Minibinder design against a Eubacteriales histidinol-phosphatase

Target, histidinol-phosphatase from Eubacteriales: MIANYHTHTWRCMHASGTEREYVEKAIEGGLKILGFSDHTPMPYSGGYVSNVKMRPDQLEDYVDTILKLKDEYKDDIEIHIGLEVEYYPKYFKALLKMTGQYPIEYFLLAQHYLGNEVNDFYCGAPTDSQERLARYCGQSKEALETGCFTYFAHPDLINFTGDRAVYGRWMRQLCHCANDLDIPLEINFLGIGDKRNYPNPEFWSIAGEVGNKVIFGSDAHLPDRVWNPQALSFAEELVNKYHLKLVDRACLRAPKEPQTCD

Starting binder: GRGRLRRRLRALFHAVQRRRRVAGSREGLQALQRDSRAALQRILAESPPEEIERLLGDTSNPEAYEDDEDIAAVNMAYQLMQPSPP

A model of the two together, with the target as the first chain:
């Protein structure tokens, strides 16, 4: 593992550590590429302020801090500036305008909630609802089709406890969508370390059959987790078991407003 | 009717929202997260297990919630209960 694009900071409130602390641990572990992808600020209307995402007024300092580190450590490690993004159709155009003010190099797609984080379903919670599974897959497919996402973080996050044939049909369509668009699927190290419902073996069996590109992401919320050799060993066994097409780095896609192509 | 846990989760949600709007420093955000987790732990420790299961155990049951703010408070509780939300 030479690259990690999925790293958080103290700014999202539920992670700890400064950007510098993550850079130092990445170098110590032997990473050659480190991307920051903290939870994007959201242009919510009304008075709501996210409990798990940056505020809009933190975005400038986030970018400025990482730009300084990128220059300071240029001889030690390649550093990239990104965001972890939930795709909510209602807010996405405004999000692109807000983040487009800064040199953001990539978005990671991460569908933590269906309609929004405020008052809709958390996808990691157990559900046997086929409607919720269909919404998760439909929303994710719409996001992938925007062309704004470099890869799909923890695509198997949804904790569906219902009929396994239904799960397989929906997730196979999702895997085909990502593969047709050449968008990698993330094996998530936080899920390994925390023993969550992901990585889901059923999902990764399907991804192997479809032939998806697969990438590793730490999802580090502590500097000591940015290089995680125990999670790496487990993830490599998944790659071998399901014959996954592992890539060692991402092809970054700058998130931009759609332009008319003639 | 009954619903002491529900009312306490809503009260915590509003308290967290008020502090979140003004907390911007690293130290302030760390203190807010620590205080919020401790407050949630006290609320759960003082709550009947059957109320905890009703509100937090089966999120597919819409009858557990009176409105969208109940859902927001439950989502916040899940976020605080996880050591590292995704």
């Amino acid at each position: 593992m030479i690259a990690n694009y999925h790293t958080h900071t103290w700014r999202c409130m539920h992670a700890s550590g400064t950007e510098r602390e993550y850079v130092e641990k990445a170098i110590e572990g032997g990473l050659k590429i480190l991307g920051f992808s903290d939870h994007t600020p959201m242009p919510y209307s009304g008075g709501y302020v996210s409990n798990v995402k940056m505020r809009p007024d933190q975005l400038e300092d986030y970018v400025d801090t990482i730009l300084k580190l990128k220059d300071e450590y240029k001889d030690d490690i390649e550093i990239h500036i990104g965001l972890e993004v939930e795709y909510y159709p209602k807010y996405f155009k405004a999000l692109l305008k807000m983040t487009g003010q800064y040199p953001i190099e990539y978005f990671l797609l991460a569908q933590h909630y269906l309609g929004n984080e405020v008052n809709d379903f958390y996808c990691g919670a157990p559900t046997d609802s086929q409607e919720r599974l269909a919404r998760y897959c439909g929303q994710s497919k719409e996001a992938l089709e925007t062309g704004c996402f470099t890869y799909f973080a923890h695509p198997d996050l949804i904790n569906f406890t219902g009929d396994r044939a239904v799960y397989g049909r929906w997730m196979r369509q999702l895997c085909h969508c990502a593969n047709d668009l050449d968008i990698p699927l993330e094996i998530n190290f936080l899920g390994i370390g925390d023993k969550r419902n992901y990585p889901n073996p059923e999902f990764w069996s399907i991804a192997g059959e479809v032939g998806n590109k697969v990438i590793f992401g730490s999802d580090a919320h502590l500097p000591d987790r940015v290089w995680n050799p125990q999670a790496l060993s487990f993830a490599e066994e998944l790659v071998n078991k399901y014959h996954l097409k592992l890539v060692d780095r991402a092809c970054l896609r700058a998130p931009k407003e759609p332009q008319t192509c003639d | 009717g009954r619903g002491r846990l529900r009312r306490r989760l809503r009260a915590l949600f509003h308290a967290v929202q008020r502090r979140r709007r003004v907390a911007g420093s690293r130290e302030g955000l760390q203190a807010l997260q620590r205080d919020s987790r401790a407050a949630l732990q006290r609320i759960l420790a003082e709550s009947p297990p059957e109320e905890i299961e009703r509100l937090l155990g089966d999120t597919s049951n819409p009858e557990a919630y009176e409105d969208d703010e109940d859902i927001a408070a439950v989502n916040m509780a899940y976020q605080l209960m996880q050591p590292s939300p995704p």

All structures and binding effects described here are computed predictions, and none has been measured.

Trial 1. Arg26Val changes a residue in the binder's second helix that lies against the target's Trp10 and forms a salt bridge with its Glu21. The modelled interaction gets weaker, so the starting design remains the reference, the best design so far. Valine still touches Trp10, but a short, uncharged side chain cannot pair with Glu21, which probably explains the loss.

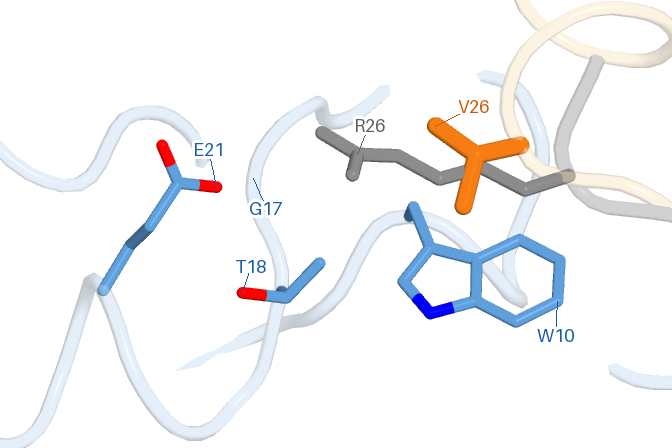
Arg26Val beside the target's Trp10, Gly17, Thr18 and Glu21, with the old side chain in gray, the new one in orange and target residues in blue. Dashes in these pictures mark polar contacts in a single prediction; only those that persist from model to model count as bonds in the text.

Trial 2. Ile71Leu and Asn75Asp are made together in the fourth helix. Ile71 rests on the target's Asn119, while Asn75 touches Tyr113 and hydrogen-bonds to the backbone of Glu117 and Asp120. The pair is predicted to be strongly deleterious and is dropped. No reliable bound arrangement emerges. Aspartate lacks asparagine's amide donor and brings negative charge to an acidic loop, a plausible cause, although the leucine could also be responsible.

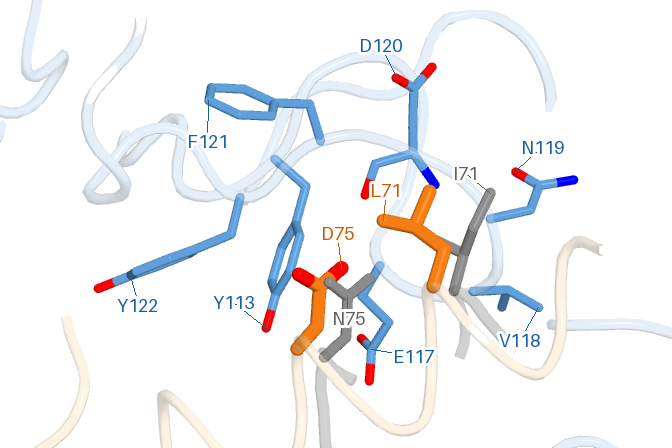
Ile71Leu and Asn75Asp with the target's Tyr113 and the stretch from Glu117 to Tyr122.

Trial 3. Gln17Tyr and Gln79Lys alter the first and fourth helices. Gln17 contacts the target's Tyr48 and hydrogen-bonds to the Val49 backbone; Gln79 contacts Val52 and hydrogen-bonds to Tyr113. Predicted affinity falls sharply, and neither swap is kept. The binder cannot be placed with confidence. A bulky ring at 17 or a charge beside Val52 might be hard to accommodate, but the effects cannot be separated.

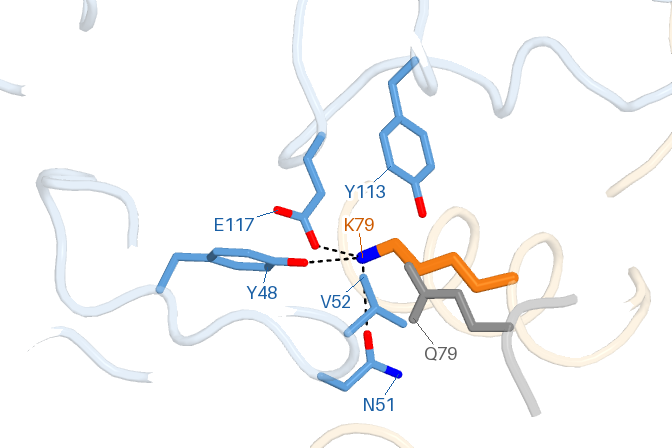
Gln79Lys near the target's Tyr48, Asn51, Val52, Tyr113 and Glu117.

Trial 4. Pro85Leu sits in the binder's C-terminal tail, where proline touches the target's His14 and makes backbone hydrogen bonds to His14 and His221. The swap is predicted to be neutral, leaving the reference unchanged. Leucine preserves these interactions and also reaches His39, Val52, His112 and Tyr122. The wider contact brings no evident gain, perhaps because giving up proline makes the tail more flexible.

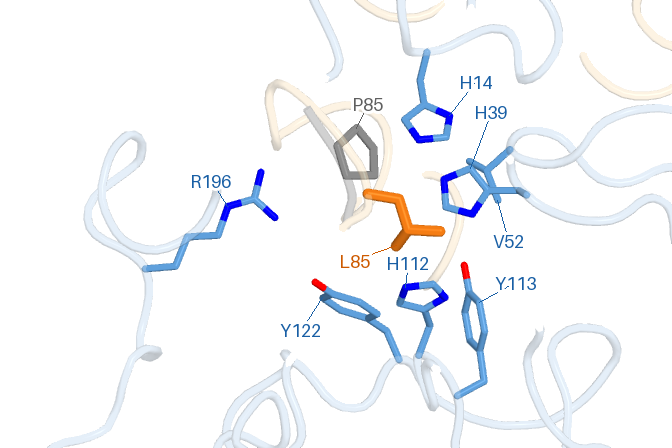
Pro85Leu among the target's His14, His39, Val52, His112, Tyr113, Tyr122 and Arg196.

Trial 5. Leu29Asp puts an acid in the second helix, where leucine lies against the target's Trp10 and Met13. Predicted affinity hardly moves, and the reference stands. Aspartate keeps the Met13 contact, loses Trp10 and forms a salt bridge with the target's Arg55. That arginine now hydrogen-bonds to the backbone of the binder's Gly24 instead of Arg20 and Ala23. The new charge pair seems to roughly repay what is lost.

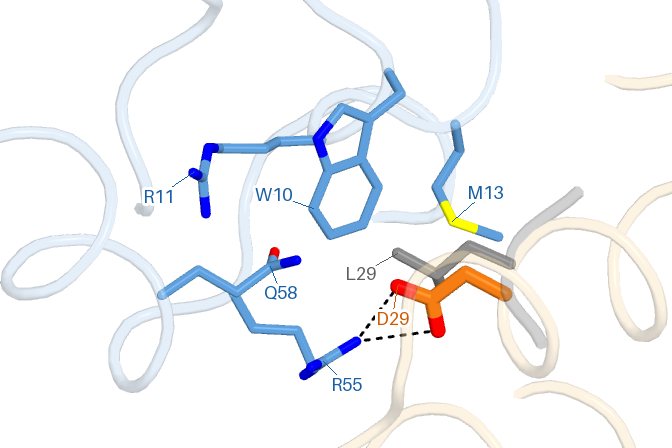
Leu29Asp with the target's Trp10, Arg11, Met13, Arg55 and Gln58.

Trial 6. Thr59Val removes a hydroxyl from a binder loop residue that only grazes the target's Phe121, Ala125, Pro126 and Arg132. The modelled interaction is about as strong as before, and the swap is not retained. Valine settles against Ala125, and the backbone of the binder's Ser60 gains a hydrogen bond to Arg132. Exchanging side chains of similar shape at so light a contact probably matters little.

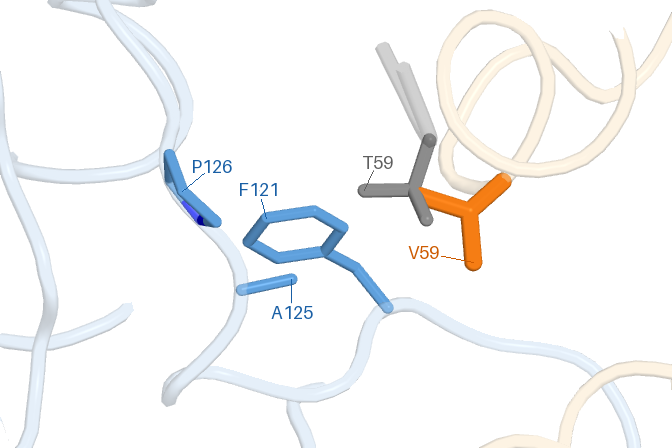
Thr59Val next to the target's Phe121, Ala125 and Pro126.

Trial 7. Phe13Met replaces an aromatic ring in the first helix that leans on the target's Tyr48. The design comes out level with the reference in the prediction, so phenylalanine stays. Methionine finds no lasting partner on the target, which suggests that the ring contact contributes little.

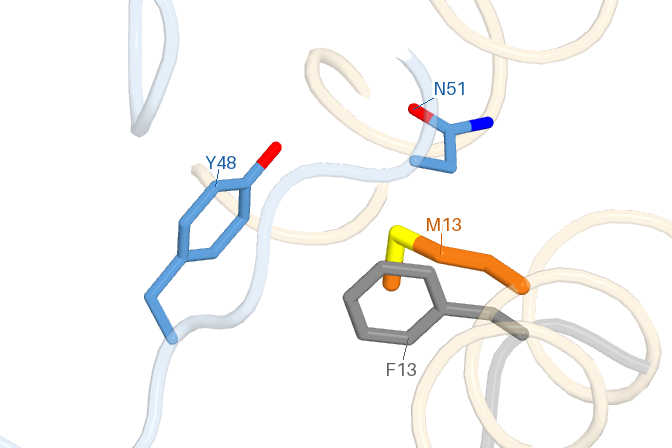
Phe13Met beside the target's Tyr48 and Asn51.

Trial 8. Phe13Ile is combined with Gln79Ser, changing the residue that meets the target's Tyr48 and the one that meets Val52 and Tyr113. Together they are predicted to weaken binding greatly and are discarded. The model gives no trustworthy complex to inspect. Since position 13 tolerates methionine, a gap left by the small serine is one possibility, but beta-branched isoleucine could also disturb the first helix.

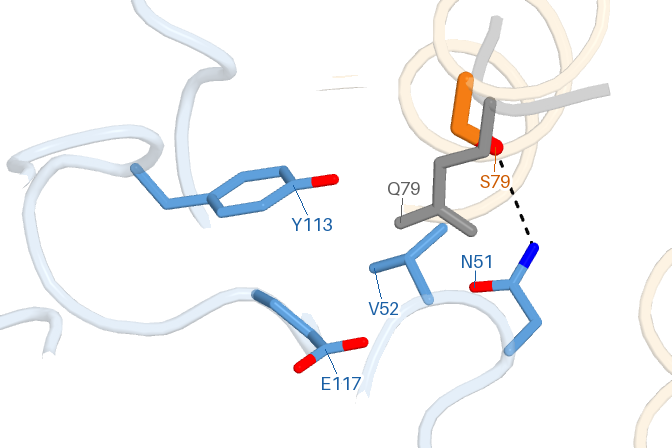
Gln79Ser near the target's Asn51, Val52, Tyr113 and Glu117.

Trial 9. Arg10Lys and Gln82Leu affect opposite ends of the binder. Arg10, in the first helix, has no persistent contact with the target, whereas Gln82, in the tail, touches and hydrogen-bonds to its Tyr122. Predicted affinity rises, and the design carrying both swaps becomes the reference. Lys10 also stays clear of the target, while Leu82 lies against Arg196, possibly using the nonpolar part of that side chain. The binder's Asp68 loses its hydrogen bond to Asn119. Location makes the leucine the likelier contributor, but neither swap is tested alone.

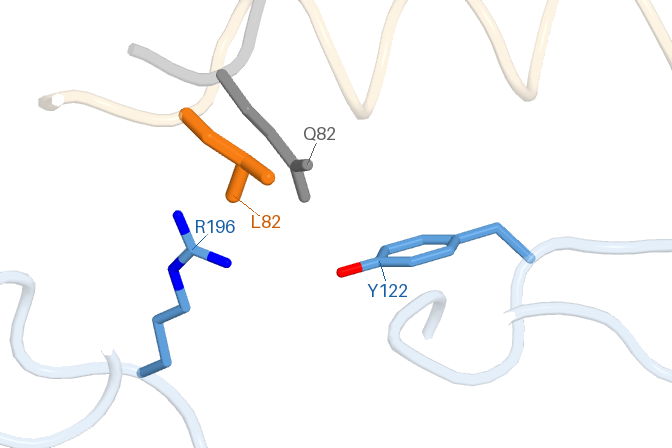
Gln82Leu with the target's Tyr122 and Arg196.

Trial 10. Pro85Leu is tried on the new reference, in which the proline only brushes the target's His14, Leu190 and His221. The design comes out behind in the prediction, and proline is retained. Leucine makes backbone hydrogen bonds to His14 and His221 and touches His14, Val52 and Tyr122, so the contacts do not explain the decline. Read with trial 4, this suggests that extra contact here does not pay, and that a swap's effect can depend on the surrounding sequence.

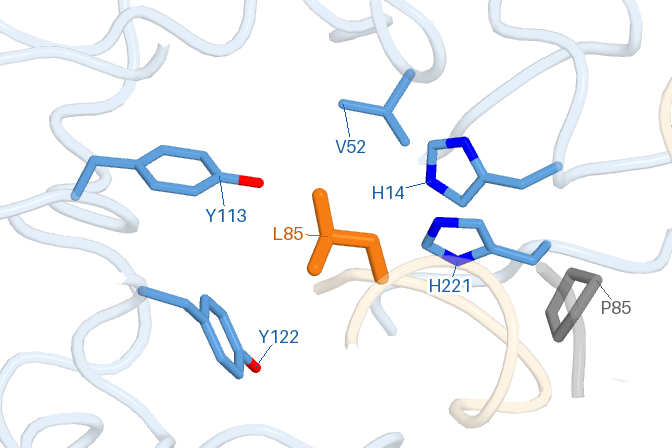
Pro85Leu near the target's His14, Val52, Tyr113, Tyr122 and His221, with the old binder superimposed on the new pose.

Trial 11. Gln30His changes a second-helix residue that makes only glancing contact with the target's Ser16. The predicted effect is neutral, and the reference is unchanged. Histidine forms no regular contact with the target, consistent with a peripheral position that has little to lose.

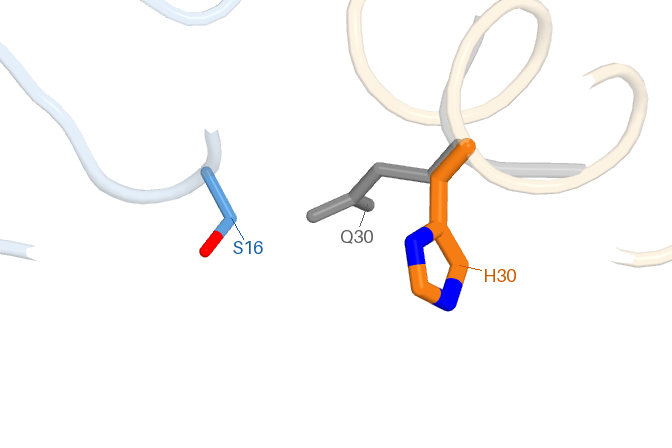
Gln30His beside the target's Ser16.

Trial 12. Ala72Arg lengthens a fourth-helix side chain that scarcely reaches the target's Val118. The modelled interaction gets stronger, and Arg72 joins Lys10 and Leu82 in the reference. Arginine lies against Tyr48 and Val118 and hydrogen-bonds to the Val118 backbone. Its length probably lets it span a space that alanine leaves open, with a guanidinium group at the tip to donate to a backbone carbonyl.

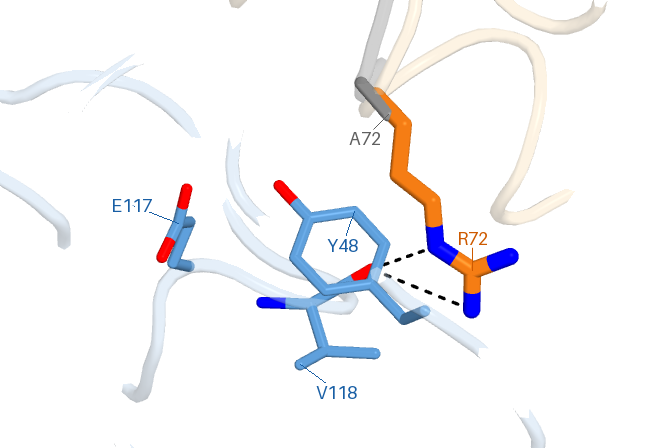
Ala72Arg with the target's Tyr48, Glu117 and Val118.

Trial 13. Val16Ala trims a first-helix residue in light contact with the target's Met13 and Asn51. This is predicted to weaken binding, so valine stays. Alanine has no sustained contact with the target, and the binder's Arg26 loses touch with Thr18. Valine may fill space or brace the neighbouring helices, though its sparse direct contacts leave the reason uncertain.

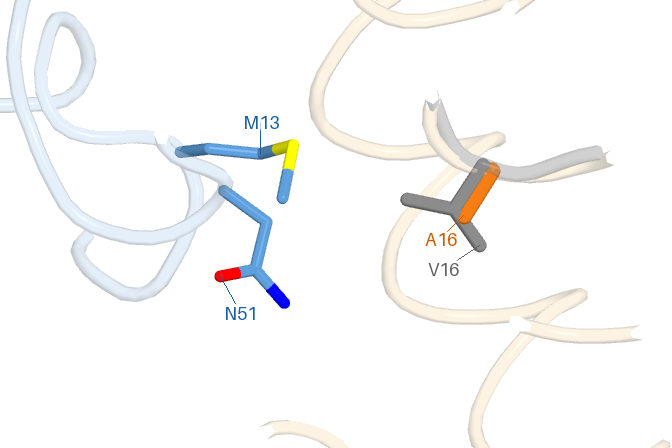
Val16Ala near the target's Met13 and Asn51.

Trial 14. Gln79Leu makes a fourth-helix position nonpolar. In the current reference, the glutamine touches the target's Val52 but no longer hydrogen-bonds to Tyr113. Predicted affinity is essentially unchanged, and the swap is not carried forward. Leucine contacts Tyr122 instead, apparently an even exchange. The amide thus seems dispensable in this background, which cautions against blaming trials 3 and 8 on a lost hydrogen bond alone.

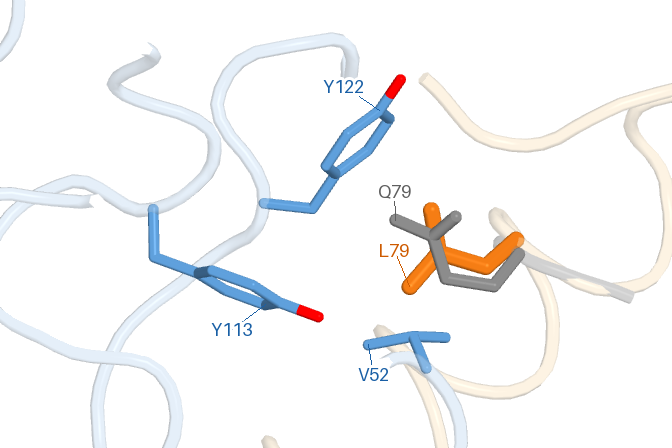
Gln79Leu among the target's Val52, Tyr113 and Tyr122.

Trial 15. Arg26Lys and Arg72Lys keep the positive charge at both sites. Arg26 touches the target's Trp10 and Thr18 and pairs with Glu21; Arg72 touches Tyr48 and Val118 and hydrogen-bonds to the Val118 backbone. The design falls far behind in the prediction and is set aside. Lys26 retains only Trp10, and Lys72 keeps its packing but loses the hydrogen bond. New hydrogen bonds elsewhere, from the binder's Gln17 and Thr59, evidently do not compensate. Arginine's reach and broad guanidinium group probably matter at one or both sites, but the loss cannot be apportioned.

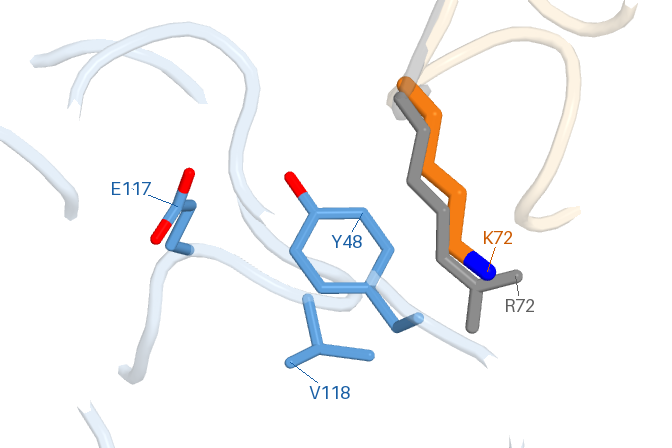
Arg72Lys with the target's Tyr48, Glu117 and Val118.

Trial 16. Ser84Glu adds an acid to the tail, at a position with no consistent target contact in the reference. The swap is predicted to be deleterious and is not kept. Glutamate touches the target's Leu190 and His221, and its backbone hydrogen-bonds to Asp194 and Arg196. It also brings negative charge close to Asp194, and that repulsion may outweigh the added contacts.

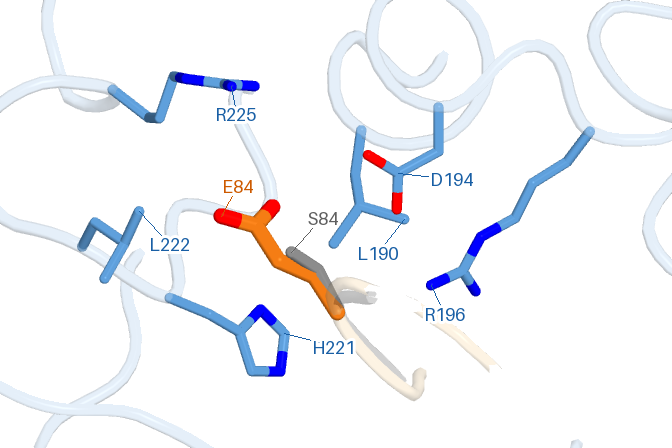
Ser84Glu among the target's Leu190, Asp194, Arg196, His221, Leu222 and Arg225.

The best design overall is the one from trial 12, carrying Arg10Lys, Ala72Arg and Gln82Leu. It comes out far ahead of the start in the prediction, with a confidently modelled interface.

Final binder: GRGRLRRRLKALFHAVQRRRRVAGSREGLQALQRDSRAALQRILAESPPEEIERLLGDTSNPEAYEDDEDIRAVNMAYQLMLPSPP

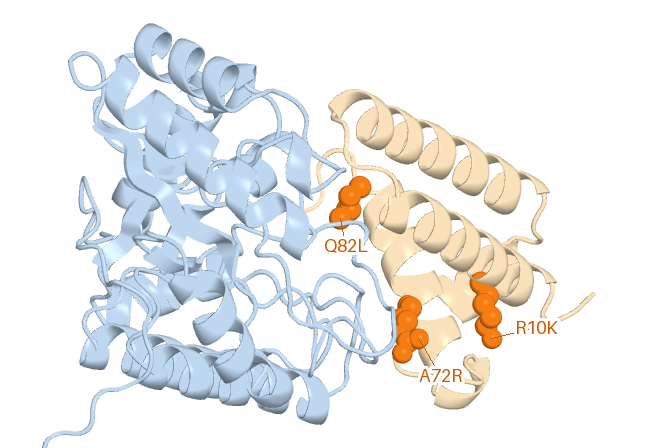
The whole final complex, with the target in pale blue, the binder in pale orange and side chains that differ from the start as orange spheres.

Against this target, the predictions favor long side chains that combine packing with a well-placed polar tip. The clearest cases are the binder's Arg26, lying on Trp10 and pairing with Glu21, and Arg72, spanning Tyr48 and Val118. They also favor valine over alanine at 16 and, on the evidence of a paired swap, leucine at 82 against the target's Arg196.

The binder's Gln17, Arg20 and Arg21 hydrogen-bond to the target backbone, largely between Gly47 and Lys53, while Ile71, Asn75 and Tyr78 lie along the stretch from Asp120 to Pro126. These contacts suggest keeping hydrogen-bond donors at 17, 20, 21 and 75 and nonpolar bulk at 71 and 78, though none of these positions is tested alone. Positions 13, 29, 30, 59 and 79 each accept a substitution with little predicted change.

The predictions argue against shortening Arg26, replacing Arg26 and Arg72 together with lysine, or placing an acid near the target's Asp194. Aspartate at 75 and lysine or serine at 79 are suspect, but appear only in paired swaps. In the tail, they favor leaving Ser84 and Pro85 alone, since the larger side chains tried there add contacts without raising predicted affinity.